The target is a sensor histidine kinase from Methylobacterium organophilum.

Target sequence: MTERFQRSRLVELEAENATLRGRLAAVEADLAASEGEAVSVAESERAFRNTLAVIRAIIRHSLVTSRSADDFATHLIGRVDAVARVHQLASNAGSDQHDLHSLIADELLVHLVREGERLHLSGPRILLQPKSAELLALAIHELAANAVEHGALGSPEGEARVTWSVSPPDGQGVPTLAIQWRERGPGGLPRPCHHGFGTEVLKQTLAYVLQARAQLEWEETGLSCLIQIPLTSRIGRLTP

Starting nanobody, numbered sequentially: EVQLVESGGGLVQAGGSLRLSCVASGITISNNLLAWYRQPPGNERDWVATIFGSDTDYADSVKGRFTVSRDNAKNTLYLQMNSLEPEDTATYYCWDSFNQIWGQGTLVTVSS

Computed backbone of the complex, before any changes:
């Protein structure tokens, strides 16, 4: 199933890439022709204000949860960079700026953890709305940073597996996107006893903004985490 | 070899009870998101119940009658089905969402 899904996704992506490249060329020609025309200032200001609101929330939560000025600075920079990476992908002409698979892979690559080596990803193609992508990138950043600093990925033989699935509606609700993070390292990893921004991001921010639920269970070999998100059109969509 | 094997299905009269088991081999299921699904004859597969850690969730049609549970020491997922109705007749499957693996199913028939 996974190999057939990956091959089908590759064929789909190649066709989509060709289509999007044609559309990009047309848009670039239109932009060159309309270079003297103004882009809506109101639309640009709204997007900028939304990004500033996310940055303010990151600063506020980092101040409340940090144990020292050095701890605050280190984690704040990483968190802001995670949000910035989402915007850099969105500003590129590519077609994967909001793809969940790429978002996870890019965040882990920041920590020098490559897919196919110590990171294994599997799941259907999910395209995320921009706000959802920002918050999920932040959540993945926290999980990755914790895995490297305190978890299984801090050891050379340690691995992480991330899988996601979409359950069908139960007759009363929307489909649910379930993202499962599983670390596998040497035994004897200590269980953390304190709250940090990563815990805050996974429980409070995801709950309030995405109506998501995060559940963490520590094992001797590393962290297991489940993030469940109602997959409404405001959050994202499953694509064929 | 990785597999999930369901058991405990059979014929039961309406109002009766059954307990289904799903034994995993080749993988550890202790912290996976696990689910029970069922496929009534001639119909598509329907979600029944989900378990992760101590958190459980149920389809409205089985809420209060079915209980999902897990025994990590036996690497086994359970579905206790009480007050069975003829509409509960289906092949029941366990699903390990993390490994994306289905069991082969066990048939439950509820006679009126």
């Amino acid at each position: 199933m996974t190999e057939r899904f990956q091959r089908s996704r590759l064929v789909e992506l190649e066709a989509e890439n060709a289509t999007l490249r044609g559309r990009l060329a047309a848009v670039e020609a239109d932009l060159a022709a309309s270079e003297g025309e103004a882009v809506s200032v109101a639309e640009s200001e709204r997007a900028f204000r939304n990004t500033l609101a996310v940055i303010r929330a990151i600063i506020r939560h980092s101040l409340v949860t940090s144990r020292s000025a050095d701890d605050f600075a280190t984690h704040l920079i990483g968190r802001v960079d995670a949000v910035a990476r989402v915007h850099q992908l969105a500003s590129n002409a590519g077609s994967d700026q909001h793809d969940l698979h790429s978002l996870i892979a890019d965040e882990l690559l920041v920590h020098l953890v490559r897919e196919g080596e110590r990171l294994h990803l599997s799941g259907p193609r999910i395209l995320l709305q921009p706000k959802s992508a920002e918050l999920l990138a932040l959540a993945i950043h926290e999980l990755a940073a914790n895995a490297v600093e305190h978890g299984a990925l801090g050891s050379p033989e340690g691995e992480a597996r991330v899988t996601w699935s979409v359950s069908p509606p139960d007759g009363q609700g929307v489909p649910t996107l379930a993202i499962q993070w599983r670390e596998r390292g040497p035994g004897g990893l200590p269980r953390p006893c304190h709250h940090g921004f990563g815990t805050e991001v996974l429980k409070q921010t995801l709950a309030y903004v995405l109506q998501a639920r995060a559940q963490l269970e520590w094992e001797e070999t590393g962290l297991s985490c489940l993030i469940q998100i109602p997959l409404t059109s405001r959050i994202g969509r499953l694509t064929p | 070899e990785v597999q999930l094997v369901e058991s405990g299905g059979g014929l039961v009269q309406a109002g009766g009870s059954l307990r289904l088991s799903c034994v995993a081999s080749g993988i550890t299921i202790s912290n996976n998101l696990l689910a029970w699904y069922r496929q009534p004859p001639g119909n598509e597969r329907d979600w029944v119940a989900t378990i992760f850690g101590s958190d459980t969730d149920y389809a409205d049609s089985v809420k209060g009658r079915f209980t999902v549970s897990r025994d990590n020491a036996k690497n086994t997922l359970y579905l206790q089905m009480n007050s069975l109705e003829p509409e509960d007749t289906a092949t029941y499957y366990c699903w390990d969402s993390f490994n994306q693996i289905w069991g082969q199913g066990t048939l439950v028939t509820v006679s009126s």

All structures and binding effects here are computed predictions, and none has been tested by experiment.

## Step 1: F52→W

Q: The starting nanobody has no reliable pose, so the contacts of its F52, in CDR2, are unknown. What does F52→W do?

A: The design ranks far higher, and W52 is carried forward. It lies against target strand residues Q215, L216, E217, S224, C225 and L226. The larger ring probably anchors the binder by spanning both strands.

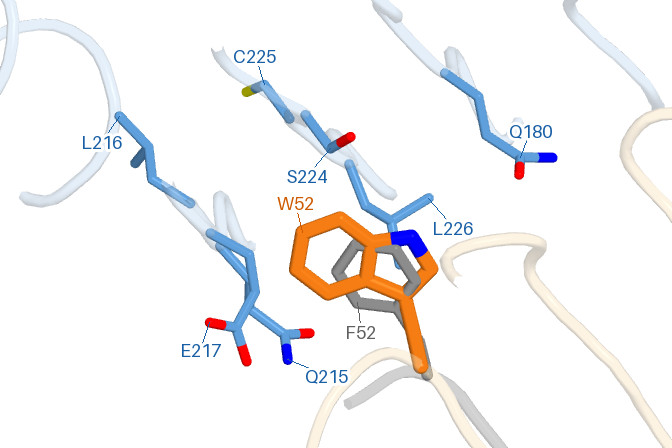
F52→W near target Q215–E217 and S224–L226, with the old side chain gray, the new one orange and target residues blue. Only one of the repeated predictions is pictured each time, with dashes for its possible hydrogen bonds; the discussion ignores those that don't recur across predictions.

## Step 2: N31→D

Q: In CDR1, N31 hydrogen-bonds to target E219 and, through its backbone, to R182. How does N31→D fare?

A: It ranks far lower and is dropped. No dependable pose remains, plausibly because aspartate and E219 repel each other.

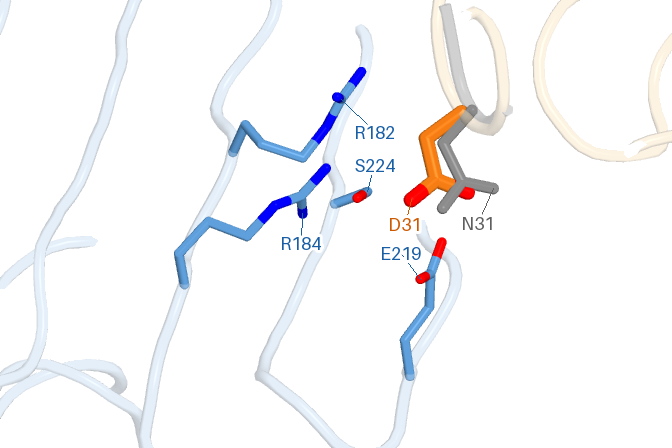
N31→D laid onto the earlier pose, near target R182 and E219.

## Step 3: N31→R and D57→N

Q: Binder N31 bonds to target R182 and E219, while D57 in CDR2 has no consistent partner. What follows from N31→R with D57→N?

A: The pair ranks higher, and both replacements stay. R31 keeps the backbone bond to R182 and rests against E219, forming a salt bridge; N57 only grazes target R213. The salt bridge may help, but neither replacement is tested alone.

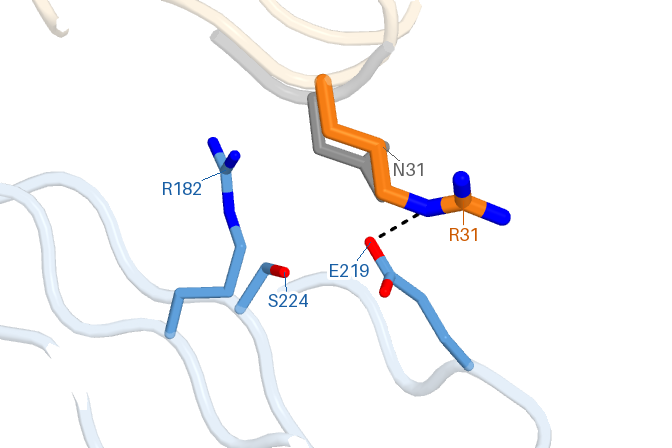
N31→R beside target R182, E219 and S224.

## Step 4: R31→Y

Q: Binder R31 now pairs with target E219 and bonds to R182. What happens with R31→Y?

A: Tyrosine ranks lower, so R31 remains. Y31 retains the backbone bond and touches E217 and E219, but contacts elsewhere with target S165, P168 and Q215 disappear. Ring packing seems a poor substitute for charge pairing.

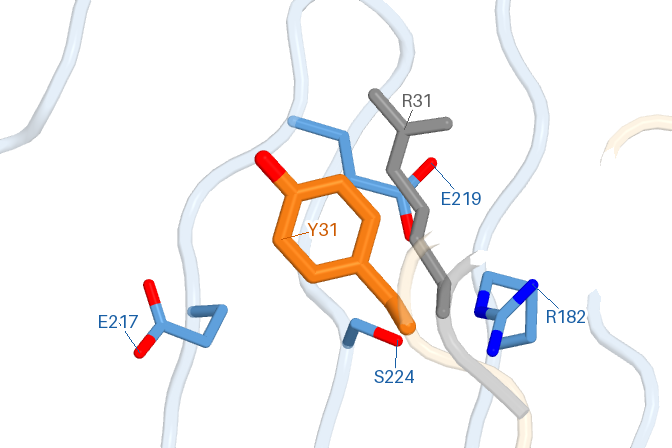
R31→Y near target R182, E217 and E219.

## Step 5: L33→I

Q: L33 in CDR1 leans on target L226, and its backbone hydrogen-bonds to Q180. Does L33→I matter?

A: Yes, it ranks far lower and is discarded. The model finds no convincing pose. Isoleucine branches closer to the backbone, which may disturb the fit needed for both contacts.

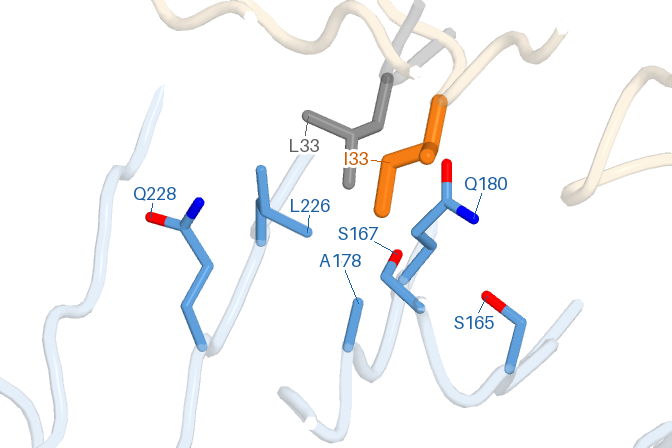
L33→I near target A178, Q180 and L226.

## Step 6: G53→N

Q: G53 in CDR2 just brushes target E217. What comes of G53→N?

A: The rank is about unchanged, and glycine stays. N53 sits against E217, binder F98 gains a backbone bond to target T163, and binder Q100 loses contact with target S165. These changes may offset one another.

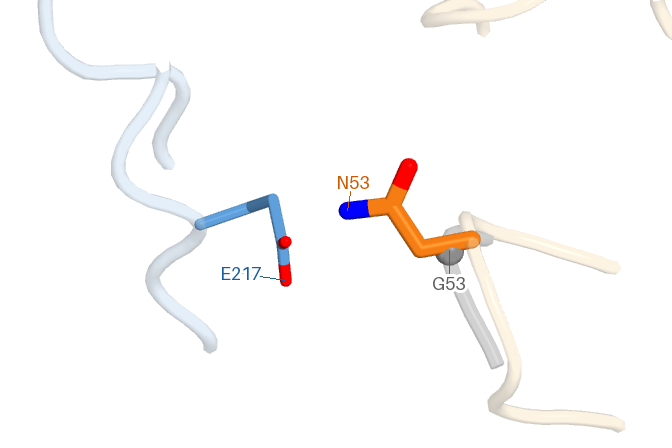
G53→N beside target E217.

## Step 7: D55→E

Q: D55 in CDR2 forms a salt bridge with target R213 and touches Q215. Where does D55→E land?

A: It ranks about level with the best design so far, which keeps D55. Glutamate makes the same contacts, suggesting that either length of acidic side chain serves.

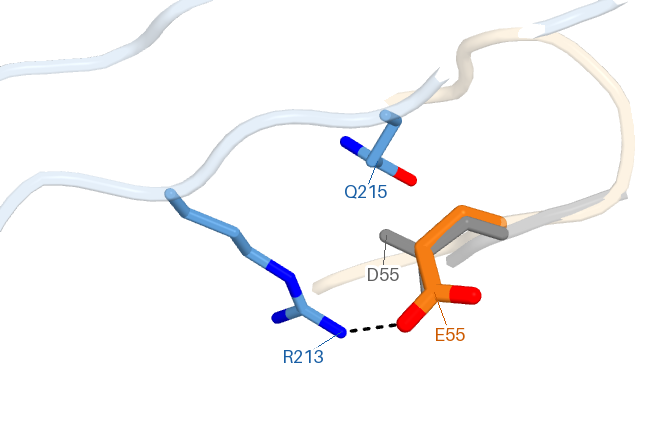
D55→E beside target R213 and Q215.

## Step 8: R31→D

Q: Binder R31 still engages target R182 and E219. What is the effect of R31→D?

A: The variant ranks far lower and is set aside. As in step 2, aspartate leaves the pose uncertain, again pointing to repulsion from E219.

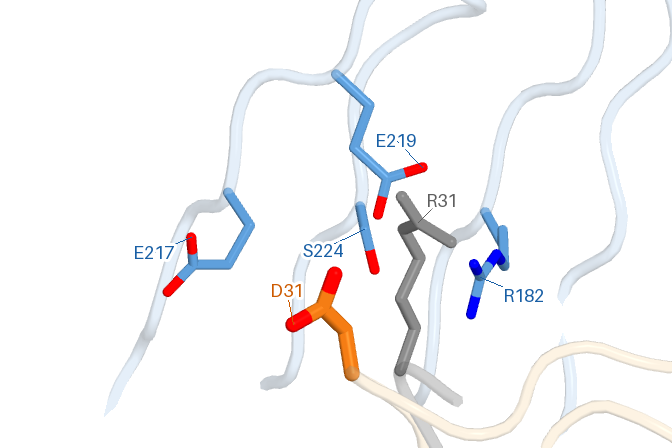
R31→D near target R182, E217 and E219.

## Step 9: Q100→N

Q: Q100 in CDR3 rests on target S165. How does Q100→N compare?

A: It ranks far higher and becomes the best design so far. N100 has no steady contact of its own. Binder W95 now reaches target S167 and the F98 backbone bonds to target T163, while binder S97 loses its bond to S165. The shorter side chain may let the loop settle better, though the contacts do not explain so large a gain.

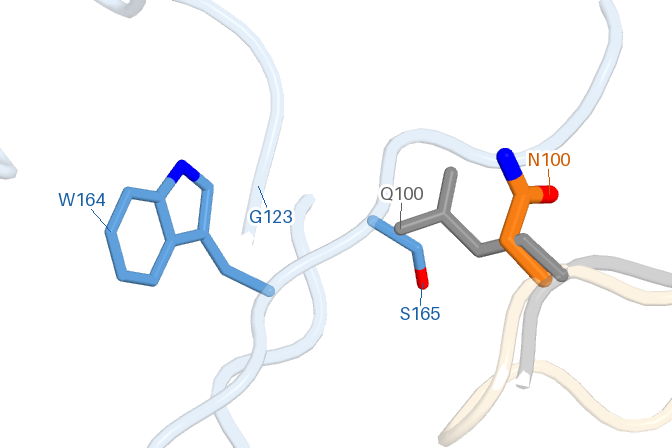
Q100→N with target G123, W164 and S165.

## Step 10: G53→N

Q: Binder G53 still skims target E217. With N100 in place, what does G53→N do?

A: Again the rank hardly moves, and the replacement is not kept. N53 only grazes E217, so this position appears to contribute little.

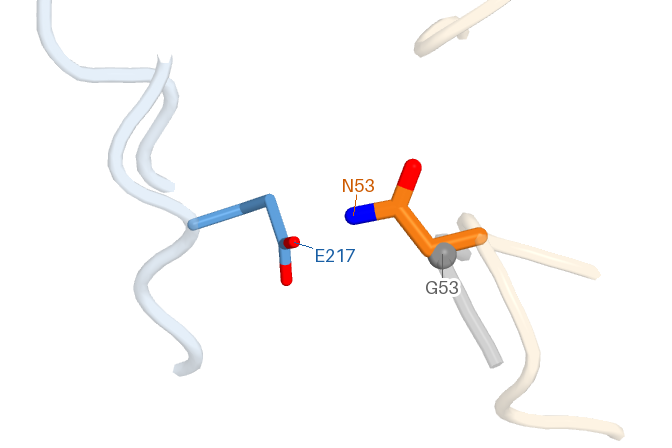
G53→N next to target E217.

## Step 11: S97→Y and F98→Y

Q: In CDR3, S97 hydrogen-bonds to target Q180. F98 nestles against target R161, T163, Q180 and R182, with a backbone bond to T163. What about S97→Y plus F98→Y?

A: Together they rank far lower, and neither is kept. The binder cannot be placed reliably. Added bulk may crowd the area around Q180, but either replacement could be responsible.

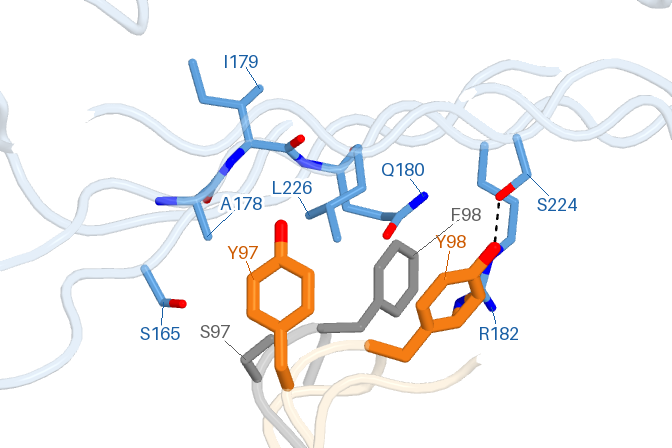
S97→Y and F98→Y near target S165, Q180 and R182.

## Step 12: W52→F

Q: Binder W52 covers target Q215–E217 and S224–L226. How does W52→F fare in the present design?

A: Phenylalanine ranks far lower, so tryptophan stays. F52 reaches only Q215 and L226, supporting the idea that this patch needs a broad ring.

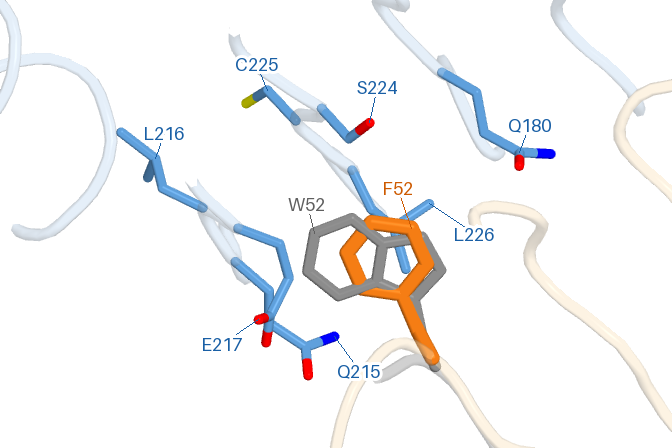
W52→F near target Q215–E217 and S224–L226.

## Step 13: R31→P

Q: Binder R31 has its salt bridge to target E219 and its backbone bond to R182, whose like charge lies close. It now also hydrogen-bonds to target S224 and the E183 backbone. What does R31→P bring?

A: This design ranks far lower and is dropped. P31 touches R182 and E219 without those bonds, the pose shifts, and binder W95 and W102 lose target S167 and P168, respectively. Proline lacks both a charge and a backbone NH, which likely explains the loss.

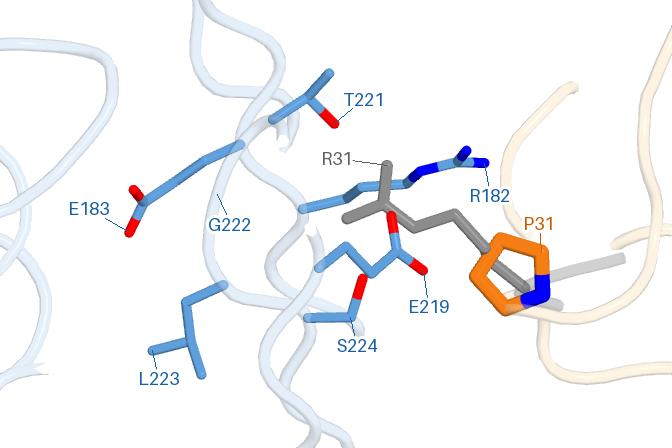
R31→P near target R182, E183, E219 and S224.

## Step 14: L33→N and F98→W

Q: Binder L33 contacts target Q180 and L226, while F98 sits among target R161, T163, Q180 and R182. How do L33→N and F98→W perform together?

A: They rank far lower, and both are discarded. No clear pose emerges. Lost hydrophobic contact at 33 or excess bulk at 98 could be the cause; this step cannot separate them.

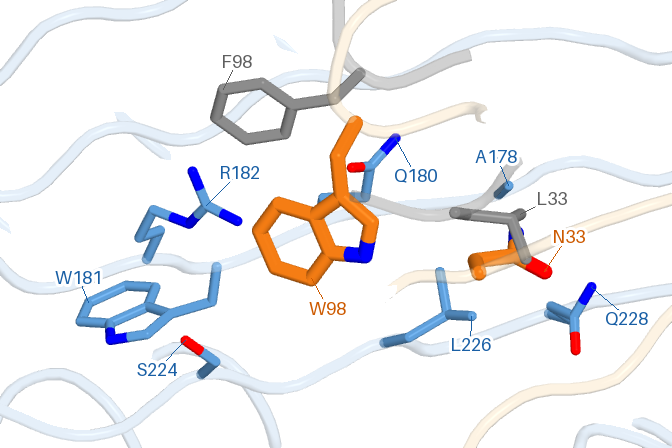
L33→N and F98→W near target Q180, R182 and L226.

## Step 15: W52→M

Q: Binder W52 spans the target strands carrying Q215 and L226. What results from W52→M?

A: With methionine the design ranks far lower, and W52 is retained. The pose becomes unreliable, perhaps because a slim, flexible chain cannot replace a wide, flat ring.

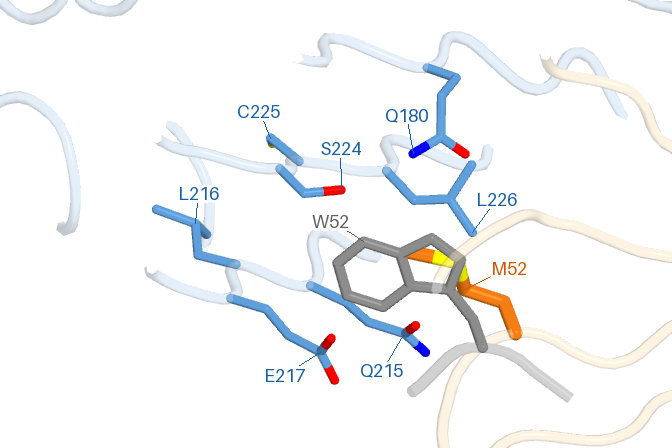
W52→M near target Q215–E217 and S224–L226.

## Step 16: L33→P

Q: Binder L33 meets target L226 with its side chain and Q180 with its backbone. Where does L33→P rank?

A: Far lower, so leucine stays. There is no trustworthy pose. Proline cannot donate a backbone hydrogen bond and restricts the chain, so it may spoil both contacts.

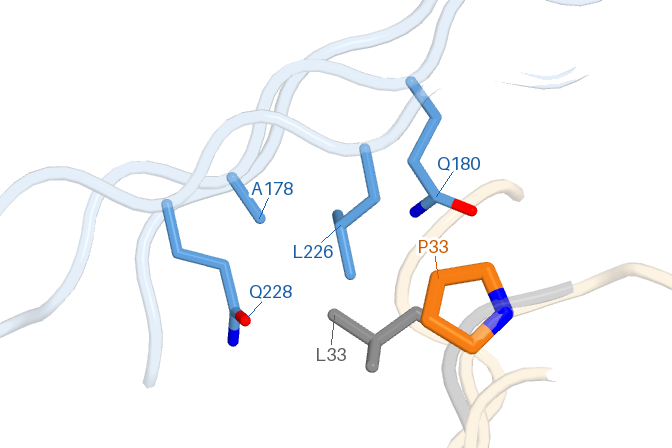
L33→P laid onto the earlier pose, near target Q180 and L226.

## Step 17: D55→T

Q: Binder D55 pairs with target R213 and lies against Q215. What changes with D55→T?

A: Threonine ranks far lower and is not adopted. T55 touches and hydrogen-bonds to Q215, and binder S54 gains a backbone bond to target E217, but the salt bridge is gone. Since glutamate is tolerated, negative charge seems to be what counts.

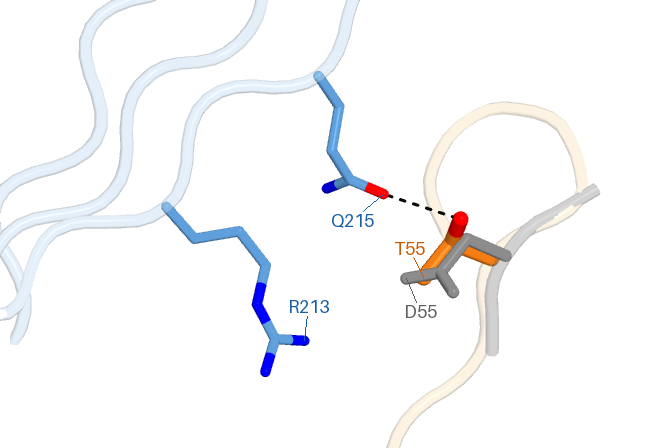
D55→T beside target R213 and Q215.

## What this target wants

The best design overall carries N31→R, F52→W, D57→N and Q100→N. It ranks far higher than the start and has a confidently predicted interface.

Final sequence: EVQLVESGGGLVQAGGSLRLSCVASGITISRNLLAWYRQPPGNERDWVATIWGSDTNYADSVKGRFTVSRDNAKNTLYLQMNSLEPEDTATYYCWDSFNNIWGQGTLVTVSS

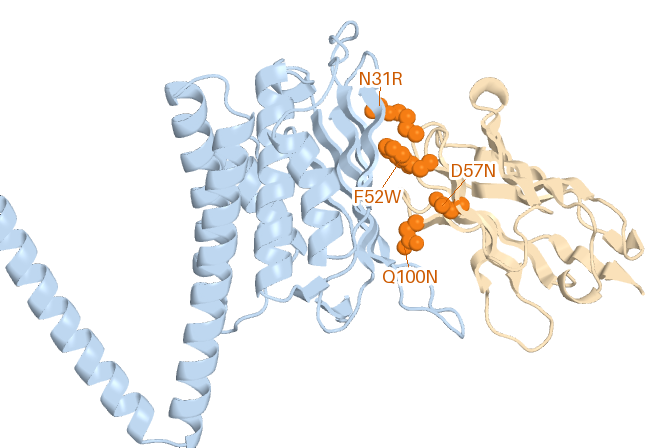
The final complex, with the target pale blue, the binder pale orange and side chains that differ from the start as orange spheres.

The predictions favor a binder that covers the target's strands and complements their charges. That means tryptophan at 52 across target Q215–E217 and S224–L226, arginine at 31 facing E219, and aspartate or glutamate at 55 facing R213. They also favor leucine at 33 against L226, with backbone bonds from binder 31 and 33 to target R182 and Q180.

In CDR3, they prefer asparagine to glutamine at 100, apparently for an indirect reason. Binder S97 and F98 contact the region around target Q180 and look worth keeping, though they are replaced only in double changes. Binder Y37, W95 and W102 gather around target P168 and are never varied.

The predictions argue against aspartate, proline or tyrosine at 31, isoleucine or proline at 33, smaller hydrophobic residues at 52, and losing the negative charge at 55.